# Nanobody substitutions against the cnrN C2 domain

The target is the C2 tensin-type domain of phosphatidylinositol 3,4,5-trisphosphate 3-phosphatase cnrN from *Dictyostelium discoideum*.

Target sequence: EFVLTFRSIELGPLTKDQANSLSFEIFEHAKEPILNFASSSNSIQIVPINNDNSESNNNNNNNNNNNNNNNNQQQQLYKIIILIQKKVQNDVLIRVYRGDTGKGKGKMKKQIFHLIFNIAFVNLDQCLFGMNEFDHFKSSKKYDPNLQMECRFQNN

Starting nanobody, numbered sequentially: ELQLVESGGGLVQAGGSLTVSCAASGRPISDFSMAWSRQAPGKERELVAGIRRNGYTSYADTVKGRFTISRDNAKNTLYLQMNSLKPEDTAMYYCAALGLIGDSLGQLKTYWGQGTQVTVSG

Modelled complex:
């Protein structure tokens, strides 16, 4: 009964390899997805997250001596943005995969997690999902602990 | 598989309070996003309140501030506390659960209870 326009998905922070390898399927109450975004899709944008530490590491800290300075502080992180223009009704399932299936018998994709919601439950002002809401996320330790998905919707 | 049974409906005077409950069996409600919907005579079913698996809640504008959705995973029960009831709240109230059939590869499904009647007089 409730219909919205699904405008976009954002997912991040991700490493470059992660961002380049993810694909997405979106379902309603059917076996087949209503949308499928392969990792190379023109609909997927990979955008670097602004790193205020783009200057050198020599900002008065003893980086060399303490040695435990993780590459995380200097590693460029990214977010995926998927632009969508699709009416969705009631319930939505998003499956996120690492890898793609190409036509024929290409390499296999592996589901990383899925996310289920009813569009009437979404907050149109802010619809954010954190890692604790991602289902069956067994590889979660390989991802930034602040990983989140933002979905944006529009009234028709 | 998941089954939902509502209870606690009844007749209440305008301005009063009532709690309806939804007992779940077959699967733990912690696996699902849960909701209350209602249907008044001659009207379409409308979503009243929802609670996501992480505990975030949402409410229809018509009930915001008056109704509170909550769940008790240990009792496998969903609740709707309704305060400051109005005659316009008269409806059959339905419990709903949204999840997957079977495991993480299953198809999306909404499970519904049979409903419990709430009637607000005055």
């Amino acid at each position: 009964e409730f219909v919205l326009t699904f405008r976009s998905i954002e997912l991040g922070p991700l490493t470059k390899d992660q961002a380049n390898s993810l694909s997405f399927e979106i379902f309603e109450h059917a076996k087949e997805p209503i949308l499928n975004f392969a990792s190379s899709s023109n609909s997927i944008q990979i955008v670097p997250i602004n790193n205020d530490n783009s200057e050198s590491n020599n900002n008065n800290n003893n980086n060399n001596n303490n040695n435990n300075n993780n590459n995380n502080q200097q590693q460029q992180l990214y977010k995926i943005i998927i632009l969508i223009q699709k009416k969705v009704q009631n319930d939505v399932l998003i499956r996120v995969y690492r890898g793609d299936t190409g036509k024929g018998k290409g390499k296999m994709k592996k589901q990383i997690f899925h996310l289920i919601f009813n569009i009437a439950f979404v907050n149109l002002d802010q619809c954010l999902f954190g890692m604790n809401e991602f289902d069956h996320f067994k590889s979660s330790k390989k991802y930034d602990p602040n990983l989140q998905m933002e979905c944006r919707f529009q009234n028709n | 598989e998941l089954q939902l049974v509502e209870s606690g409906g009844g007749l209440v005077q305008a301005g009063g309070s009532l709690t309806v409950s939804c007992a779940a069996s077959g699967r733990p409600i912690s696996d699902f996003s849960m909701a209350w919907s209602r249907q008044a005579p001659g009207k379409e079913r409308e979503l009243v309140a929802g609670i996501r698996r992480n505990g975030y809640t949402s409410y229809a504008d018509t009930v915001k501030g008056r109704f509170t959705i909550s769940r008790d995973n240990a009792k496998n029960t969903l609740y709707l506390q309704m305060n400051s009831l109005k005659p316009e709240d008269t409806a059959m109230y339905y419990c709903a659960a949204l999840g997957l059939i079977g495991d993480s590869l299953g198809q999306l499904k909404t499970y519904w209870g049979q409903g419990t009647q709430v009637t607000v007089s005055g």

Every structure and outcome here is a computed prediction, not a laboratory measurement.

## G99L

Within the binder, G99L sharply decreases predicted affinity for the target. Gly99 in CDR3 only grazes target Ile116, and the leucine mutant cannot be placed reliably. The loop may need glycine's small size or backbone freedom here.

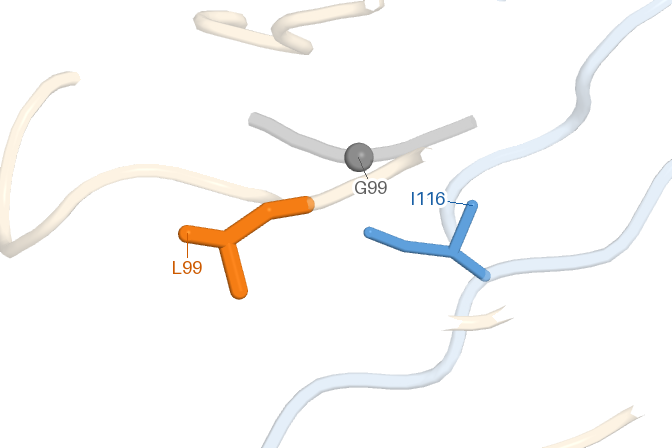
G99L beside target Ile116, with the old side chain in gray, the new one in orange and target residues in blue. Only one of the repeated predictions is pictured each time, with dashes for its possible hydrogen bonds; the text counts only contacts that most of the models share.

## L108E

If L108E goes ahead, the starting design is expected to remain the better binder by far. Leu108 in CDR3 rests against target Glu28, His29, Asp91, Val92, Leu93 and Ile116. Glutamate leaves no convincing complex, plausibly because it brings a negative charge to a partly hydrophobic site bordered by acids.

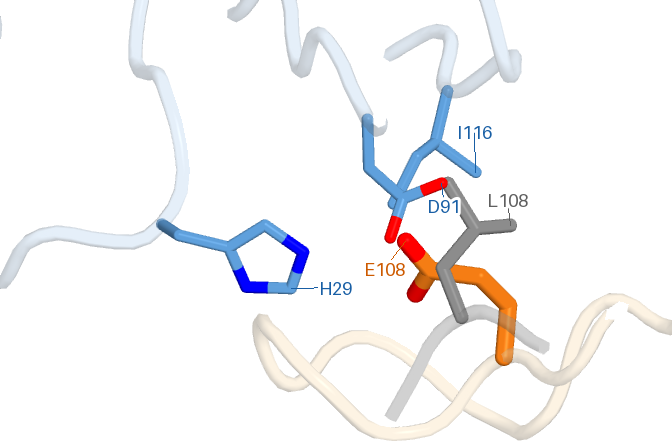
L108E with target His29, Asp91 and Ile116, the old binder overlaid on the new pose.

## L98Y

The L98Y mutant's predicted affinity decreases. Leu98 in CDR3 contacts target Asp91 and Ile116, whereas tyrosine keeps only Asp91. Although new hydrogen bonds appear elsewhere, binder Gln107 and Leu108 lose theirs to target His29, and binder Asn54 loses its bond to target Glu133. The larger ring probably disturbs how the loop sits.

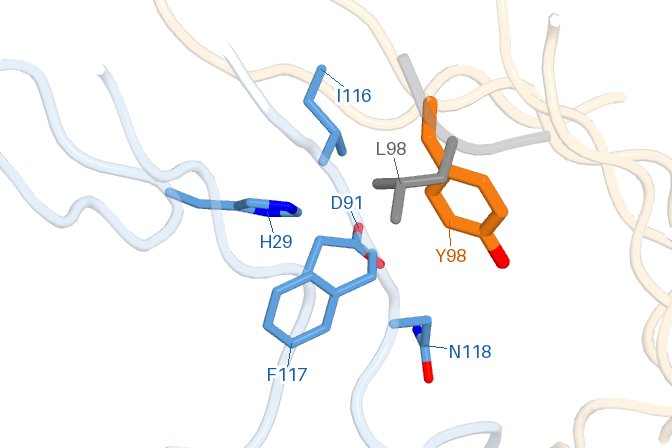
L98Y with target His29, Asp91, Ile116, Phe117 and Asn118.

## G106E

G106E lowers the binder's computed affinity. This CDR3 position keeps its backbone hydrogen bond to target Arg95, but binder Ser104 loses its own. Binder Leu100 and Gln107 also lose contact with target Leu93 and Ala30, respectively. Glutamate might seem a natural partner for arginine, yet the added side chain appears to unsettle the loop.

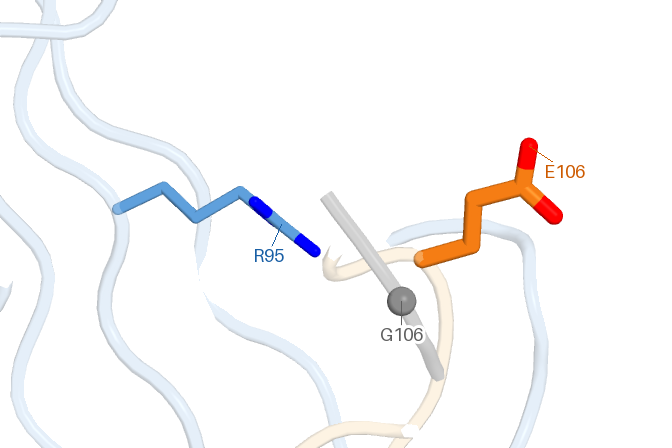
G106E beside target Arg95.

## R53N/S104Q

With R53N/S104Q, the starting design is predicted to be slightly outperformed. In CDR2, Arg53's salt bridge to target Asp135 gives way to a hydrogen bond from Asn53. In CDR3, Gln104 retains serine's backbone bond to target Arg95 and its contact with target His136. These contacts do not clearly explain the gain. The mutant becomes the best design so far.

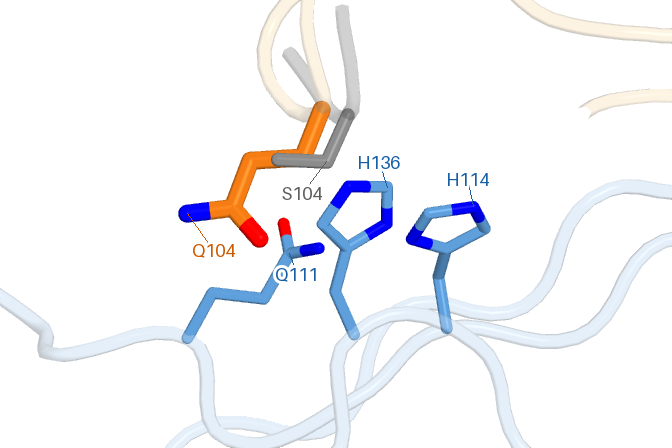
S104Q with target Gln111, His114 and His136.

## N53R

The N53R mutant's predicted affinity is roughly maintained. Restoring arginine recovers the salt bridge to target Asp135 in place of the hydrogen bond, so that charge pair seems to offer little advantage. This hints that S104Q supplies the preceding gain, though the margin is small. Asn53 stays in the binder.

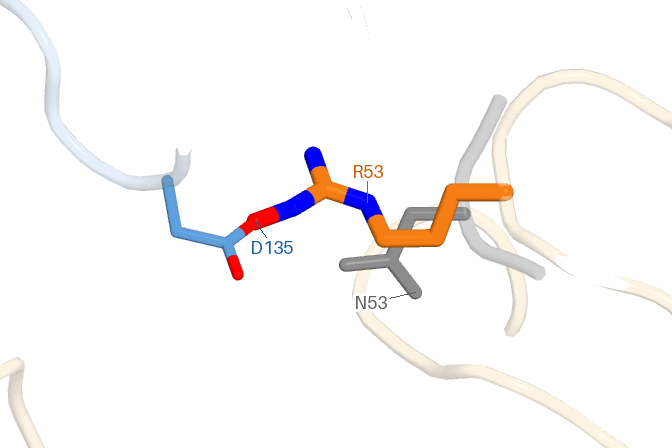
N53R beside target Asp135.

## N54S

Within the binder, N54S slightly increases modelled affinity and is carried forward. At this CDR2 position, asparagine and serine both touch target Glu133 and hydrogen-bond to it. The shorter donor may fit more comfortably, but the contacts do not distinguish them.

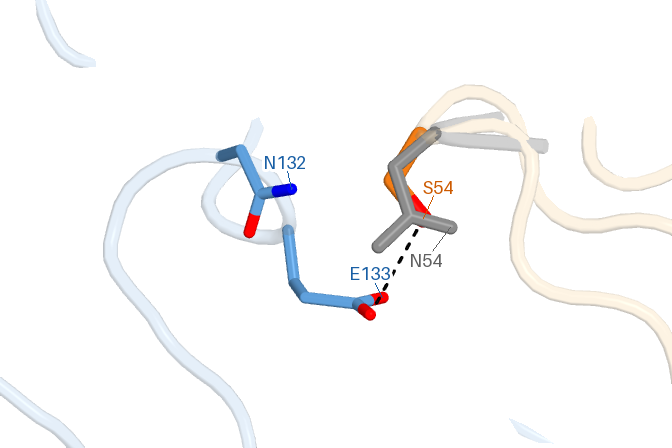
N54S with target Asn132 and Glu133.

## L108I

If L108I is made, the best design so far remains the better predicted binder. Isoleucine keeps the backbone bond to target His29 and adds contacts with target Glu28 and Val92, but loses target Ile116. Branching closer to the backbone may prevent it from reaching where leucine does, so shape seems to matter alongside hydrophobicity.

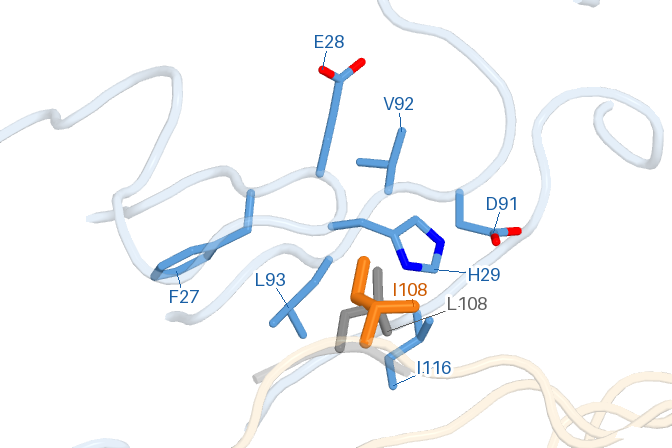
L108I with target residues including His29, Asp91, Leu93 and Ile116.

## L98R/T110S

The L98R/T110S mutant's computed affinity falls steeply. Beforehand, binder Leu98 lies against target Asp91 and Ile116, while Thr110, also in CDR3, only brushes target His29 and Asp91. The mutant has no dependable binding geometry. Arginine may suit the hydrophobic contact poorly, but neither substitution is tested alone.

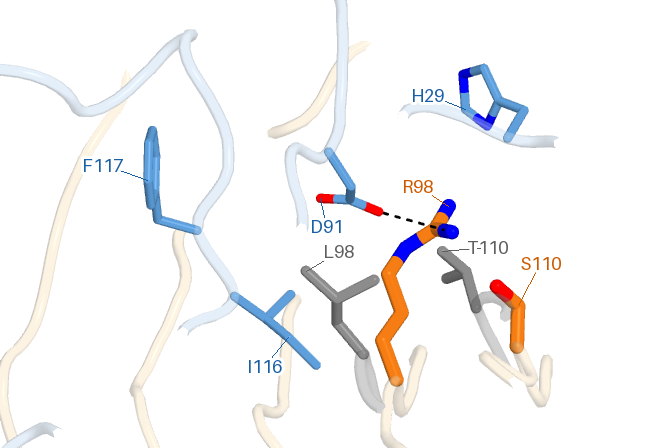
L98R/T110S with target His29, Asp91, Ile116 and Phe117.

## R52N

R52N greatly reduces the binder's predicted affinity. Arg52 in CDR2 lies against target Phe129 and forms a salt bridge with target Glu133. With asparagine, the binder's placement becomes uncertain. A short, neutral side chain probably cannot replace arginine's combination of reach and charge.

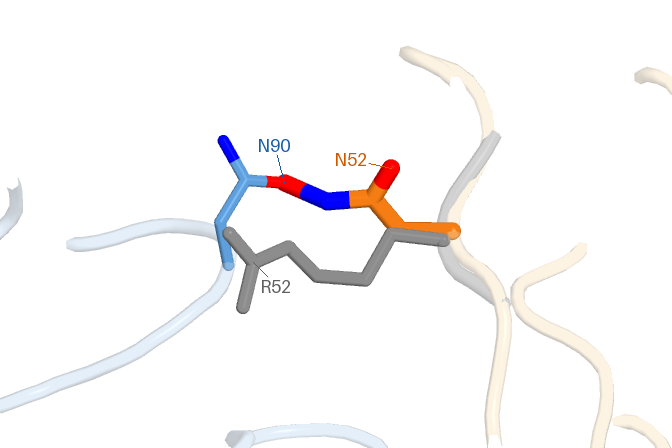
R52N with target Asn90, the old binder overlaid on the new pose.

## T110L

Should T110L go ahead, the best design so far is expected to bind far better than the mutant. Binder Thr110 hydrogen-bonds to target Asp91 in the starting design but makes only marginal contact at this stage. Leucine nevertheless leaves no reliable complex. That light contact does not explain so large a loss; threonine may help shape CDR3.

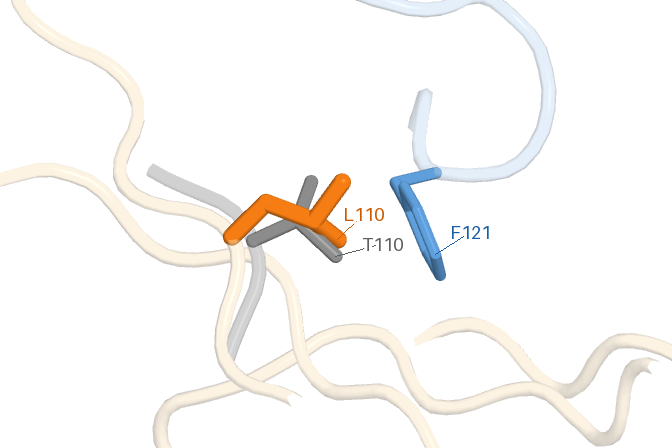
T110L with target Phe121, the old binder overlaid on the new pose.

## R52A/L100V

The R52A/L100V mutant's predicted affinity drops sharply. Alanine removes the binder side chain that engages target Phe129 and Glu133, while valine shortens CDR3's Leu100, which covers target Leu93, His114 and Ile116. No trustworthy arrangement emerges. Given R52N, losing arginine could be enough, so the effect of L100V remains unknown.

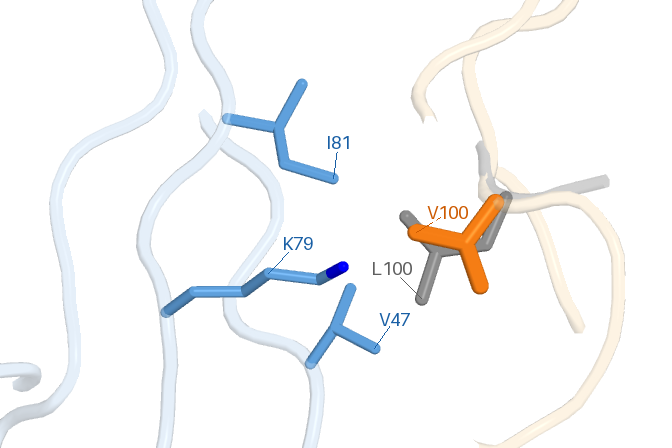
L100V with target Val47, Lys79 and Ile81, the old binder overlaid on the new pose.

## L108Q

Within the binder, L108Q severely decreases modelled affinity. Leu108 nestles against target His29, Asp91, Leu93 and Ile116, and the glutamine mutant cannot be positioned with confidence. Because glutamine is neutral, charge alone is unlikely to explain the L108E result: the site appears to need a nonpolar side chain.

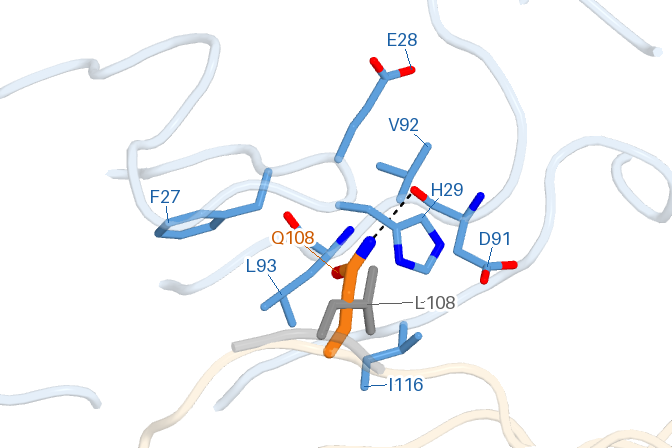
L108Q with target residues including His29, Asp91, Leu93 and Ile116.

## Q104R/T110S

If Q104R/T110S is made, the best design so far stays well ahead in predicted binding. Binder Gln104 contacts target His136 and bonds through its backbone to target Arg95, whereas the mutant's interface is unresolved. The new arginine might be repelled by target Arg95. However, every mutant replacing binder Thr110 fares badly, so either substitution could be responsible.

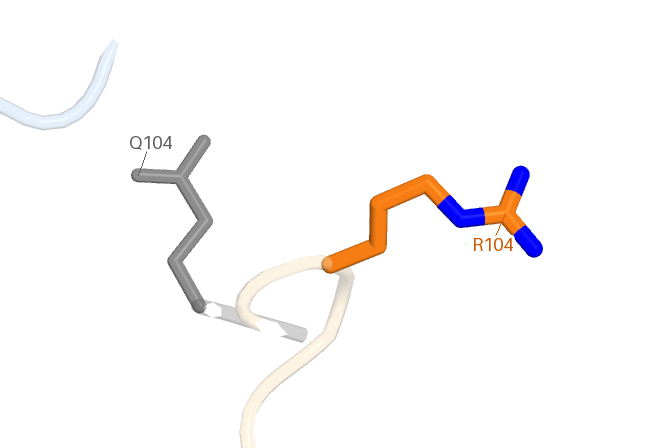
Q104R, the old binder overlaid on the new pose, with no target residue near enough to draw.

## Y56R/Q104D

The Y56R/Q104D mutant's predicted affinity increases, and both substitutions are kept. Tyr56 in CDR2 scarcely reaches target Glu133, but Arg56 forms a salt bridge with it and hydrogen-bonds to the backbone of target Leu128. Binder Asp104 keeps glutamine's contacts and adds a backbone bond to target Gln111. Binder Arg52 also gains a bond to the backbone of target Ile116. Better charge pairing is a plausible contributor, though neither substitution can be credited alone.

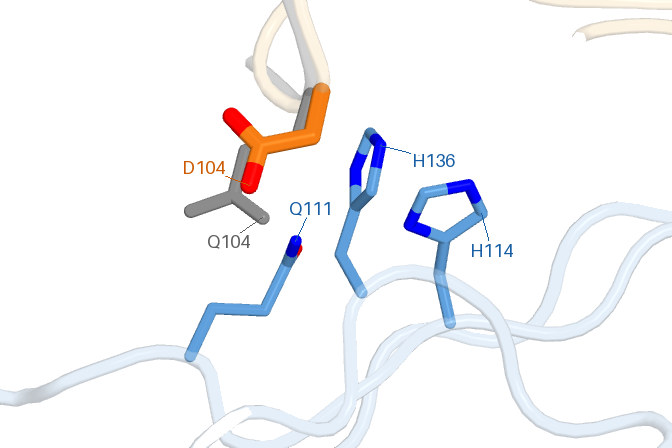
Q104D with target Gln111, His114 and His136.

## Y59T/D104T

Y59T/D104T leaves the binder's computed affinity essentially unaltered and is not adopted. Position 59 in CDR2 only skims target Phe121 with either residue. Binder Thr104 loses the backbone bond to target Gln111 and gains contact with target His114, while still engaging target Arg95 and His136. A negative charge at binder position 104 therefore seems dispensable.

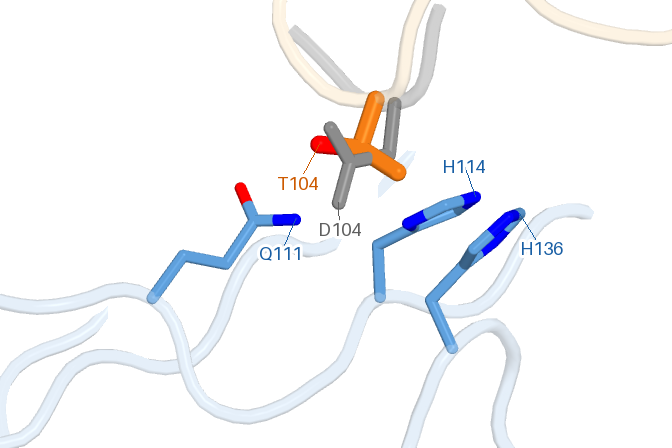
D104T with target Gln111, His114 and His136.

## S33I

With S33I, the best design so far is outperformed in predicted binding, and the mutant replaces it. Ser33 in CDR1 hardly meets target Ile116, whereas isoleucine settles against it. This probably extends the hydrophobic cluster formed there by binder Leu98, Leu100 and Leu108, outweighing the lost packing between binder Ser54 and target Glu133.

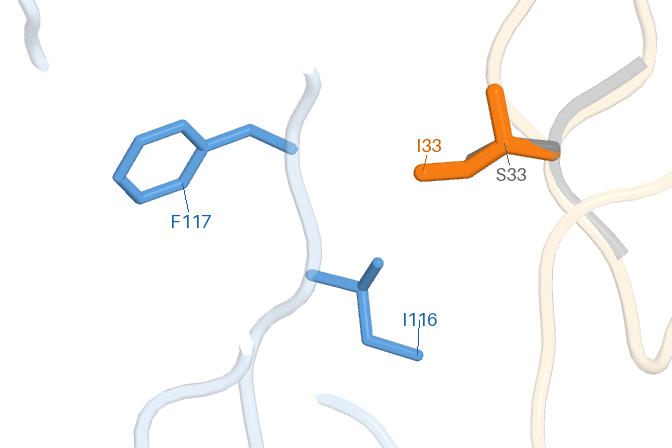
S33I with target Ile116 and Phe117.

## G50I/Q107E

The G50I/Q107E mutant's modelled affinity decreases. Ile50 in CDR2 presses against target Phe121, which glycine only approaches. Glu107 in CDR3 still contacts target Ala30 and Lys31 but loses glutamine's hydrogen bond to the backbone of target His29, perhaps because it lacks the amide donor. Binder Asp104 and Leu105 lose backbone bonds to target Gln111 and Arg95, respectively, and binder Leu108 leaves target Leu93. Either substitution could cause this wider loosening.

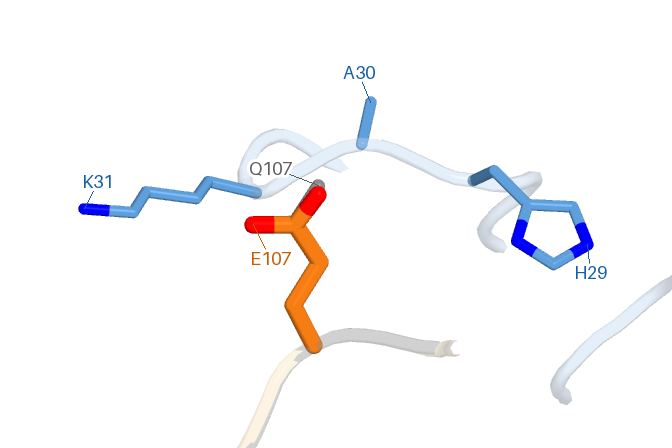
Q107E with target His29, Ala30 and Lys31.

## Q107V/L108I

Within the binder, Q107V/L108I lowers predicted affinity. Val107 keeps contact with target Lys31 but gives up target Ala30 and the bond to target His29. Binder Ile108 again misses target Ile116. Binder Asp104 also loses its contacts, with neighboring Asp103 taking over at target His136. L108I is unfavorable alone, so the cost of Q107V is unclear.

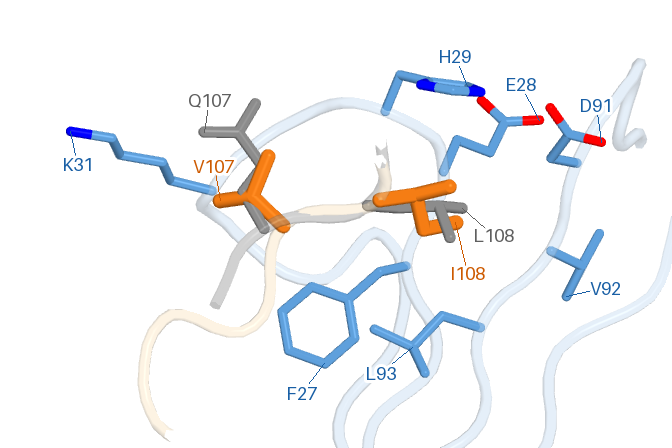
Q107V/L108I with target residues including His29, Lys31, Asp91 and Leu93.

## S33I/R53N/N54S/Y56R/S104D

The best design overall carries these substitutions. It has a confidently modelled interface and is predicted to bind far better than the starting nanobody.

Final sequence: ELQLVESGGGLVQAGGSLTVSCAASGRPISDFIMAWSRQAPGKERELVAGIRNSGRTSYADTVKGRFTISRDNAKNTLYLQMNSLKPEDTAMYYCAALGLIGDDLGQLKTYWGQGTQVTVSG

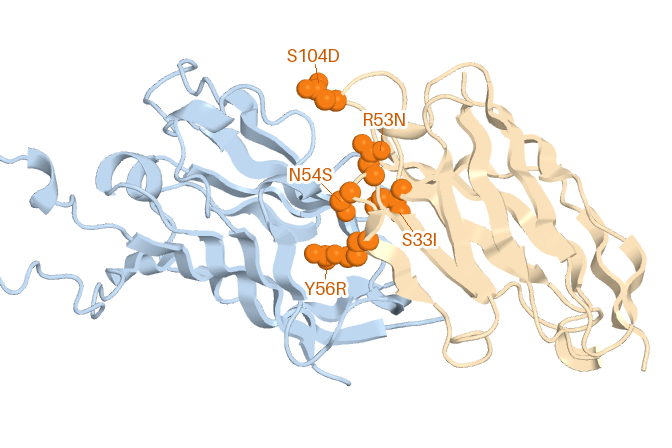
The final complex, with the target pale blue, the binder pale orange and side chains that differ from the start as orange spheres.

## What the predictions favor

The predictions favor aliphatic side chains around target Ile116, supplied by binder Ile33, Leu98, Leu100 and Leu108. They also favor positive charge near target Glu133, from binder Arg52 and probably Arg56, with Ser54 as a small hydrogen-bond donor. Binder Leu47 and Ser58 contact target Phe121 but are untested.

In CDR3, the favored arrangement bonds the backbone of positions 104 to 106 to target Arg95, and binder Gln107 and Leu108 to target His29. Binder positions 53, 59 and 104 tolerate some variation.

The binder changes to avoid are shortening Arg52, placing tyrosine at 98 or leucine at 110, and adding large side chains at Gly99 or Gly106. Replacing Gln107 is suspect, though tested only in pairs. Position 108 is best left as leucine: isoleucine lowers predicted affinity, and polar replacements lower it far more.